The target is a PemK/MazF family toxin from a type II toxin-antitoxin system of Campylobacter helveticus.

Target sequence: MMVLSNEICKGDIYLIQFDPTIGDEIAKTRPAVILDNNYSNLELRIVVPITSWQDKFETWDWMLKLNANTLNGLAKDSAINCYQIKSISLERFVKKIGVVNPHTLKMINLIITSILLILFRS

The site spans Asp55 to Leu64, which runs through helix, loop and strand, along with Tyr83 and a largely hydrophobic helical face from Met107 to Leu119. The binder is a nanobody, numbered sequentially along its chain.

Starting sequence: QVQLQESGGGLVQAGGSLRLSCAASGRTASDYNMGWFRQAPGKEREFVAAIGRILGRTKYVDSVKGRFTISRDNSKNTVYLEMNSLKPEDTAVYYCGAWDILRPGPYETGEDVYWGQGTQVTVSS

Modelled complex:
Amino acid sequence: MMVLSNEICKGDIYLIQFDPTIGDEIAKTRPAVILDNNYSNLELRIVVPITSWQDKFETWDWMLKLNANTLNGLAKDSAINCYQIKSISLERFVKKIGVVNPHTLKMINLIITSILLILFRS
Amino acid sequence: QVQLQESGGGLVQAGGSLRLSCAASGRTASDYNMGWFRQAPGKEREFVAAIGRILGRTKYVDSVKGRFTISRDNSKNTVYLEMNSLKPEDTAVYYCGAWDILRPGPYETGEDVYWGQGTQVTVSS
Repeated sequence: MMVLSNEICKGDIYLIQFDPTIGDEIAKTRPAVILDNNYSNLELRIVVPITSWQDKFETWDWMLKLNANTLNGLAKDSAINCYQIKSISLERFVKKIGVVNPHTLKMINLIITSILLILFRS
Repeated sequence: QVQLQESGGGLVQAGGSLRLSCAASGRTASDYNMGWFRQAPGKEREFVAAIGRILGRTKYVDSVKGRFTISRDNSKNTVYLEMNSLKPEDTAVYYCGAWDILRPGPYETGEDVYWGQGTQVTVSS
């Protein structure tokens, strides 16, 4: 069953099928945070994927720690990979597993905008 | 390019405290993760502490946890290392380092780090 666009809200976490992929693109079915509300009515969503936490990420400024809890539906402590922001088809959506709180959304936005501003100046 | 100038080193007795500063200057001086490293005579340079540019997250080598504090003043492009409960084993030249926000850090990659000239810290017993 396909997920309808109007059911998907900013701050939701969905399982997303990222395959097929090419090169260094993130792969597999993974949770991801939804960043937009799709005002354009295109069948696309802007997401950032989630991966398992590793201690080395403590020094990686684009990796935001997200502890598992009942609201976000994660099974283990995780990292939001803000560098792997993607615009993806609704056909890749599998199911909703939870939500992030507004503070987490604010932090994701801060990281993404900071990366873009610094890279743009270079 | 970024240029780094360390200051605050000196001679101190064991149990004492010092505060190191690293001022960054240049066209892109504000764009980097920054950290402190040290090199004792006859040893390789080792990681001491780092602070991230975006989130301000900190990391320390185990031997200094609870004694050293890294901090950053973005308005001055300056990173500090407050060193408390100093031990003779902390004696070294302390180097400030800066690296790209999208790199893991010099202890994982080892390349593309801008270095200062270093400041001597000597802890007497």

Every structure and binding outcome here comes from computation, with no measurement behind it. The starting design, our first lead, has no reliable placement on the target, so its contacts are unknown.

The first variant puts phenylalanine in place of the binder's Tyr107 in CDR3, removing a hydroxyl. The prediction marks this as probably a neutral change. The binder's position stays uncertain, and the mutation is left behind.

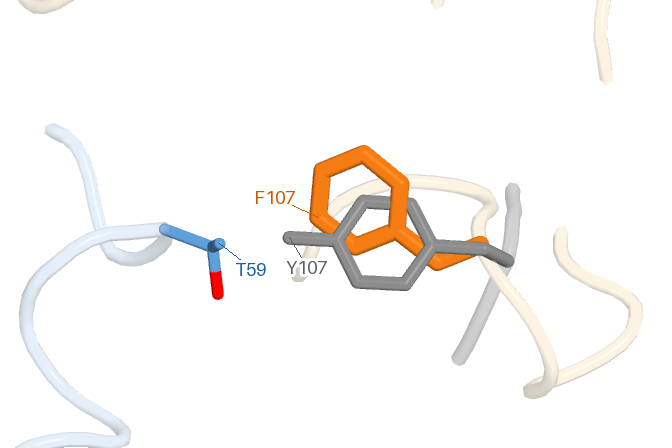
Phenylalanine (orange) in place of Tyr107 (gray) near target Thr59 (blue), with the old binder overlaid on the new pose. Dashes in these pictures mark polar contacts in a single prediction; the description keeps to bonds found in a majority of the models.

Next comes leucine in place of Ile54 in the binder's CDR2. The predicted grip on the target loosens. Leucine has the same size but branches farther from the backbone, so shape may matter here, though no trustworthy contacts confirm it.

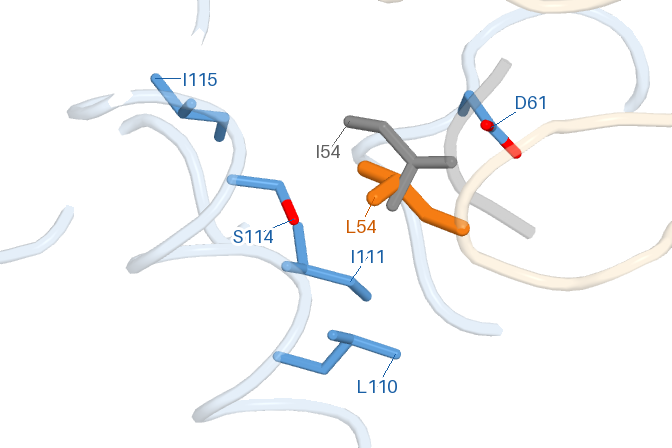
Leucine in place of Ile54, with target Asp61, Ile111 and Ile115.

Valine in place of Leu55 in CDR2 is paired with isoleucine in place of Arg103 in CDR3. Against the current lead, the predicted outcome is a loss. With no settled pose, neither the shorter side chain nor the missing charge can be singled out.

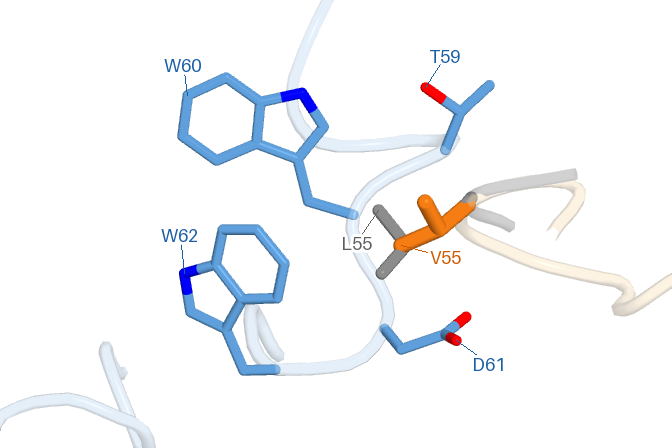
Valine in place of Leu55, with target Thr59 to Trp62 and the old binder overlaid on the new pose.

Methionine in place of Glu108 removes a negative charge from CDR3. Predicted affinity is essentially unaltered. The binder still finds no definite position, and the glutamate stays.

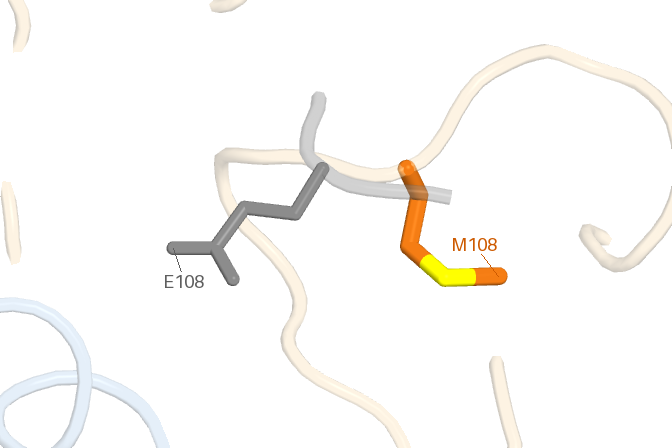
Methionine in place of Glu108, with the old binder overlaid on the new pose and no target residue close enough to draw.

Isoleucine in place of Arg53 and methionine in place of Ile54 alter neighbors in CDR2. Computationally, this binder compares unfavorably with the current lead. The pose remains unresolved and offers no explanation.

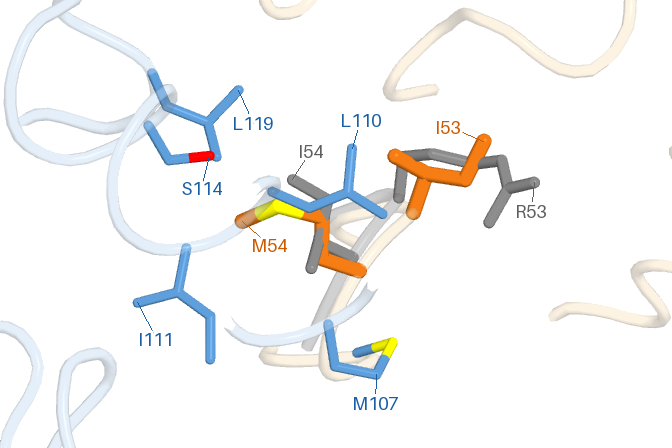
Isoleucine and methionine in place of Arg53 and Ile54, with target Met107, Ile111 and Leu119 and the old binder overlaid on the new pose.

Now proline goes in place of both Ser30 in CDR1 and Ile54 in CDR2. The model suggests a probably worse binder. Proline restricts the backbone and might distort either loop, but there are no dependable contacts to check.

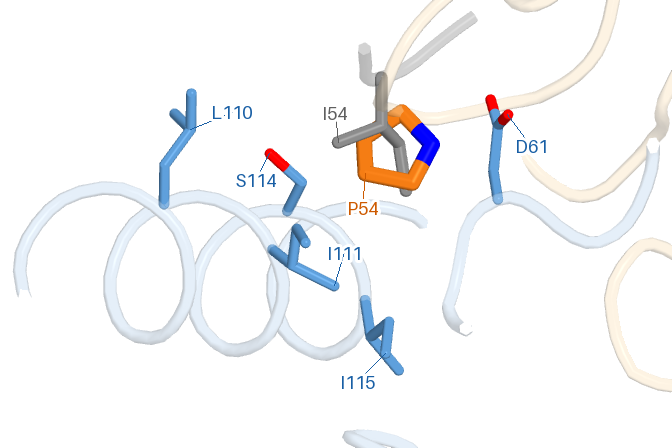
Proline in place of Ile54, with target Asp61, Ile111 and Ser114.

Asparagine in place of Gly52 in CDR2 comes with threonine in place of Arg103 in CDR3. The modelled grip neither tightens nor loosens, so the starting design remains the lead. A pose does emerge: Asn52 hydrogen-bonds to the backbone of target Thr59 and rests against Thr59 and Asp61, while binder Thr103 grazes target Trp62. Visible contacts need not mean stronger predicted binding.

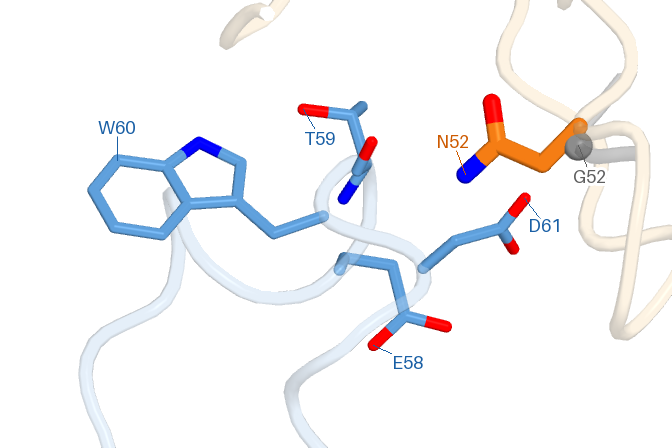
Asparagine in place of Gly52, with target Glu58 to Asp61.

Lysine in place of Pro104 changes another CDR3 residue with no established contacts. The predicted outcome is a gain, and this variant becomes the current lead. Lys104 lies against target Trp60. Its long hydrocarbon stem plausibly suits the flat indole ring, and removing proline may also let the loop adjust.

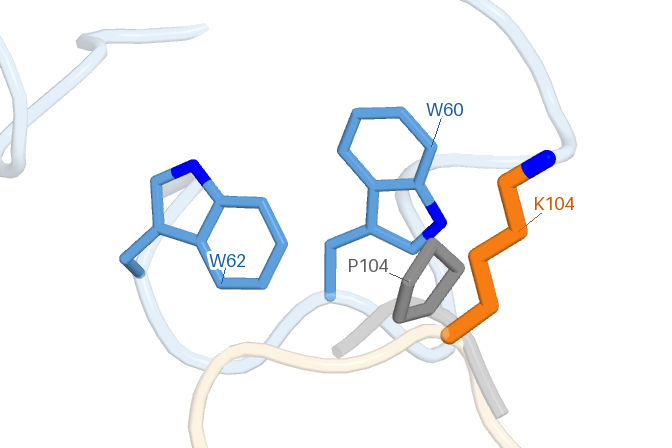
Lysine in place of Pro104, with target Trp60 and Trp62.

The next variant has leucine in place of Gly52, which only brushes target Asp61, and phenylalanine in place of Tyr107, which rests on target Thr59. Predicted affinity improves, and both mutations carry forward. Leu52 meets Thr59 and Asp61, and Phe107 keeps the Thr59 contact. Binder Leu55 also reaches target Met107 and Leu110, and binder Lys59 reaches target Glu58. Leucine may fill space that glycine leaves empty, but neither mutation is tested alone on this lead, so the credit belongs to the pair.

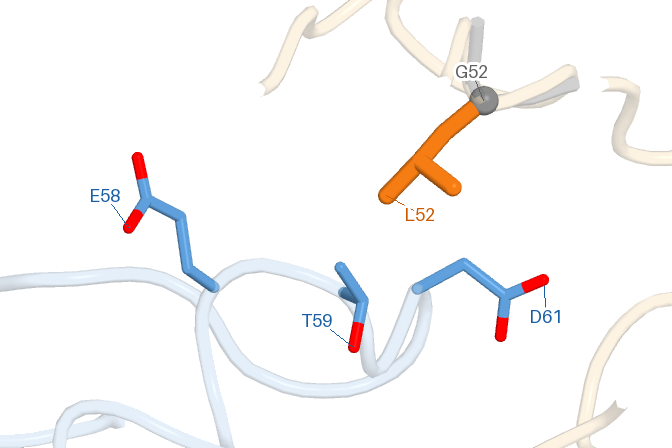
Leucine in place of Gly52, with target Glu58, Thr59 and Asp61.

In CDR1, asparagine goes in place of Thr28, which scarcely reaches target Ser122. The computed binding compares favorably with the current lead, and this variant takes over. Asn28 makes no lasting contact, so the effect is probably indirect. The binder's framework Phe47 now meets target Glu58 and Thr59, and binder Arg57 moves a hydrogen bond from the backbone of target Trp60 to that of Asp61. Binder Leu52 and Lys59 lose touch with Thr59.

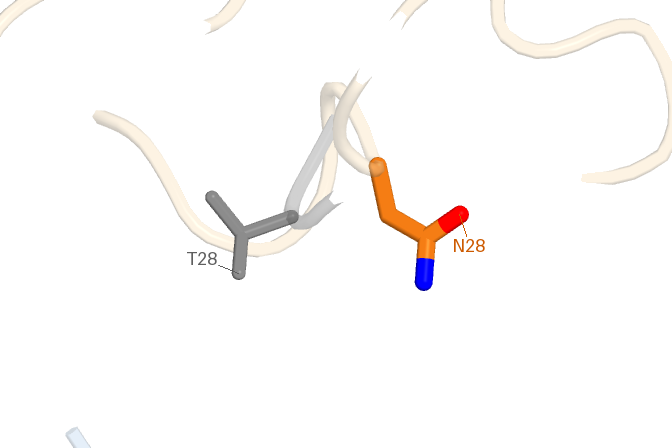
Asparagine in place of Thr28, with the old binder overlaid on the new pose and no target residue close enough to draw.

Tyrosine in place of Lys59 changes a CDR2 residue that leans on target Glu58. By prediction, this is probably a worse binder, and lysine stays. The ring touches target Trp53 and Glu58, and binder Leu52 regains target Thr59, but binder Arg53 and Leu102 lose target Ile118 and Leu119, respectively. The bulky ring may shift the binder away from that helix, and it removes a positive charge beside a glutamate.

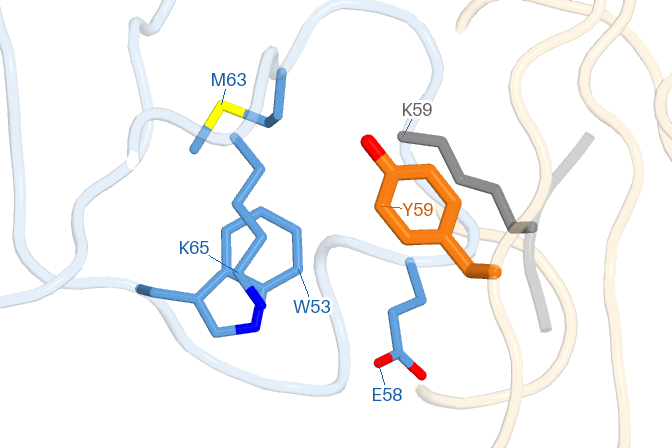
Tyrosine in place of Lys59, with target Trp53, Glu58, Met63 and Lys65.

Valine in place of Ile101 shortens a CDR3 side chain that contacts target Asp61 and Ile118. The predicted grip holds about steady, leaving the lead unchanged. Val101 keeps only Ile118, which binder Ile54 now touches instead of Arg53. Neighboring side chains apparently make up for the missing carbon.

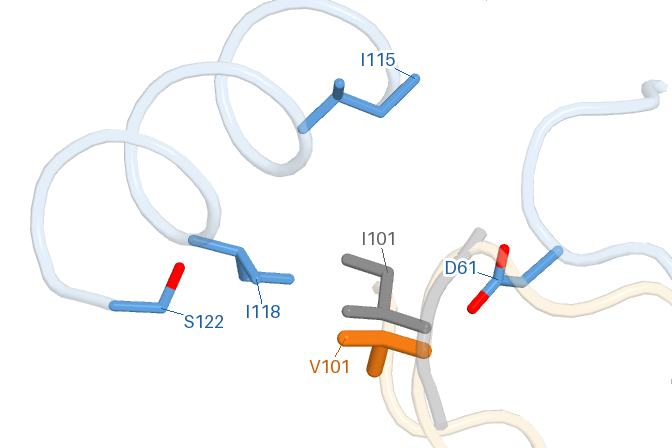
Valine in place of Ile101, with target Asp61, Ile115 and Ile118.

Tyrosine in place of Ile101 brings a ring to the same spot between target Asp61 and Ile118. The predicted outcome is a loss, and isoleucine stays. Tyr101 hydrogen-bonds to the backbone of target Ser114 and Ile115 and presses on Ile115 and Ile118, while binder Leu52 regains target Thr59. These additions do not explain the result; perhaps the space suits a compact aliphatic group better than a large ring with a polar tip.

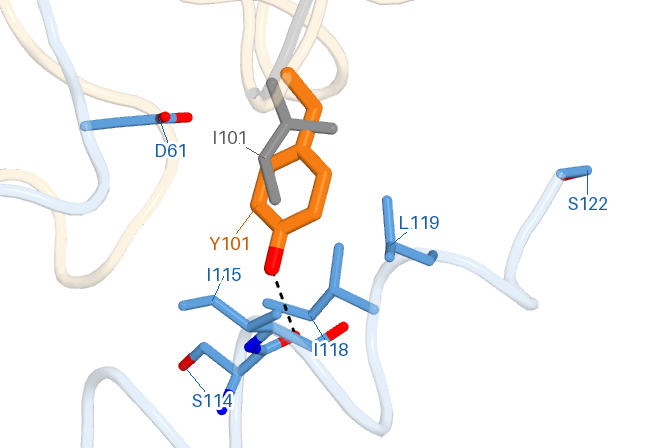
Tyrosine in place of Ile101, with target Ser114, Ile115 and Ile118.

Tyrosine in place of Arg57 in CDR2 accompanies isoleucine in place of Lys104 in CDR3. Arg57 hydrogen-bonds to the backbone of target Asp61 and Met63 and lies along Met107 and Ile111. Lys104 rests on target Trp60 and uses its own backbone to hydrogen-bond with Thr59 and Trp60. Predicted affinity is severely compromised, and the pair is dropped. No reliable pose survives. Tyrosine cannot reproduce arginine's several hydrogen-bond donors, and isoleucine may fit poorly against the indole, so either could be responsible.

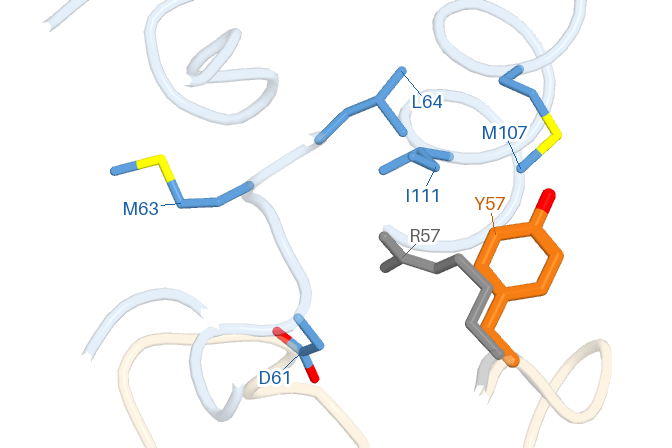
Tyrosine in place of Arg57, with target Asp61, Met63, Met107 and Ile111 and the variant overlaid on the earlier pose.

In CDR3, aspartate goes in place of Trp99 and serine in place of Gly105. Trp99 covers target Thr59 and hydrogen-bonds to its backbone, while Gly105 just skims it. Computationally, this binder falls far short of the current lead, which stands. The pose again becomes uncertain. Aspartate trades a broad ring for a negative charge near an already acidic stretch of the target, and serine may strain the loop; the two effects cannot be separated.

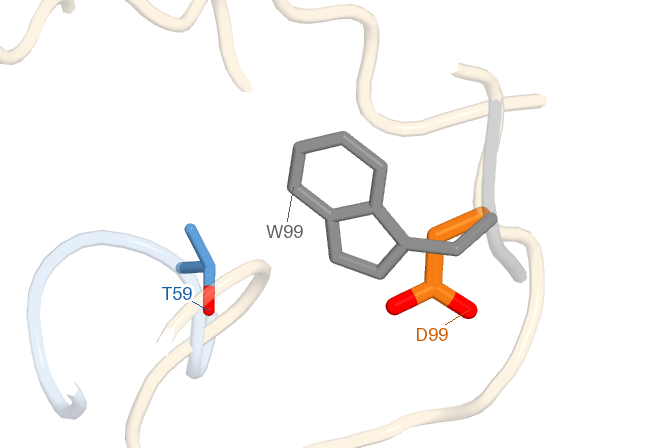
Aspartate in place of Trp99, with target Thr59 and the variant overlaid on the earlier pose.

Valine in place of Ile54 trims a CDR2 side chain that contacts target Asp61, Ile111, Ser114 and Ile115. The prediction is a probably neutral change, so isoleucine stays. Val54 keeps all but Ser114, and binder Arg57 loses target Met107. Valine shares isoleucine's branch next to the backbone, which leucine, methionine and proline lack. That shape may be what counts, although those three were tried on the starting design, and only leucine alone.

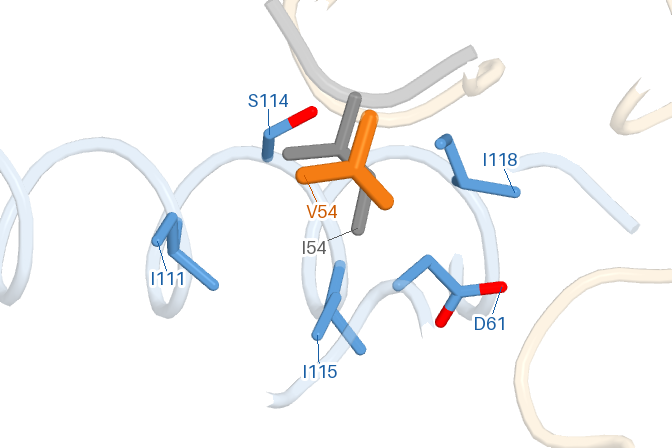
Valine in place of Ile54, with target Asp61, Ile111, Ser114 and Ile115.

The best design overall carries asparagine in place of Thr28, leucine in place of Gly52, lysine in place of Pro104 and phenylalanine in place of Tyr107. It is predicted to bind far better than the start, with moderate confidence in its interface.

Final sequence: QVQLQESGGGLVQAGGSLRLSCAASGRNASDYNMGWFRQAPGKEREFVAAILRILGRTKYVDSVKGRFTISRDNSKNTVYLEMNSLKPEDTAVYYCGAWDILRKGPFETGEDVYWGQGTQVTVSS

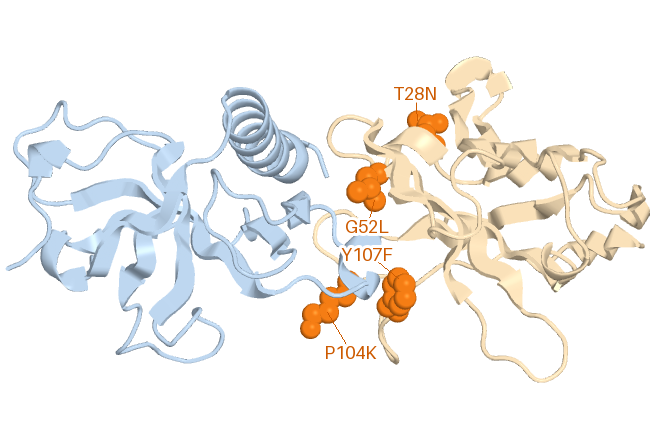
The final complex, with the target pale blue, the binder pale orange and the mutated side chains as orange spheres.

The predictions favor a binder that holds two neighboring surfaces. Along the target's Thr59 to Met63 stretch, they favor hydrogen bonds with packing around them, supplied by binder Arg57, Trp99 and the backbones of Leu102 and Lys104, with Asn33 bonding to target Asp61. Binder Leu52 and Phe107 add nonpolar cover, and Lys104 lays a long side chain on target Trp60. Nearby, binder Lys59 sits by target Glu58, and binder Glu108 forms a salt bridge with target Lys56.

On the target's Met107 to Leu119 helix, they favor aliphatic side chains: isoleucine or valine at binder positions 54 and 101, with leucines at 55 and 102. They argue against tyrosine at binder position 59 or 101, against leucine at 54 in the one setting tested, and most strongly against the paired replacements that remove Arg57 with Lys104 or Trp99 with Gly105.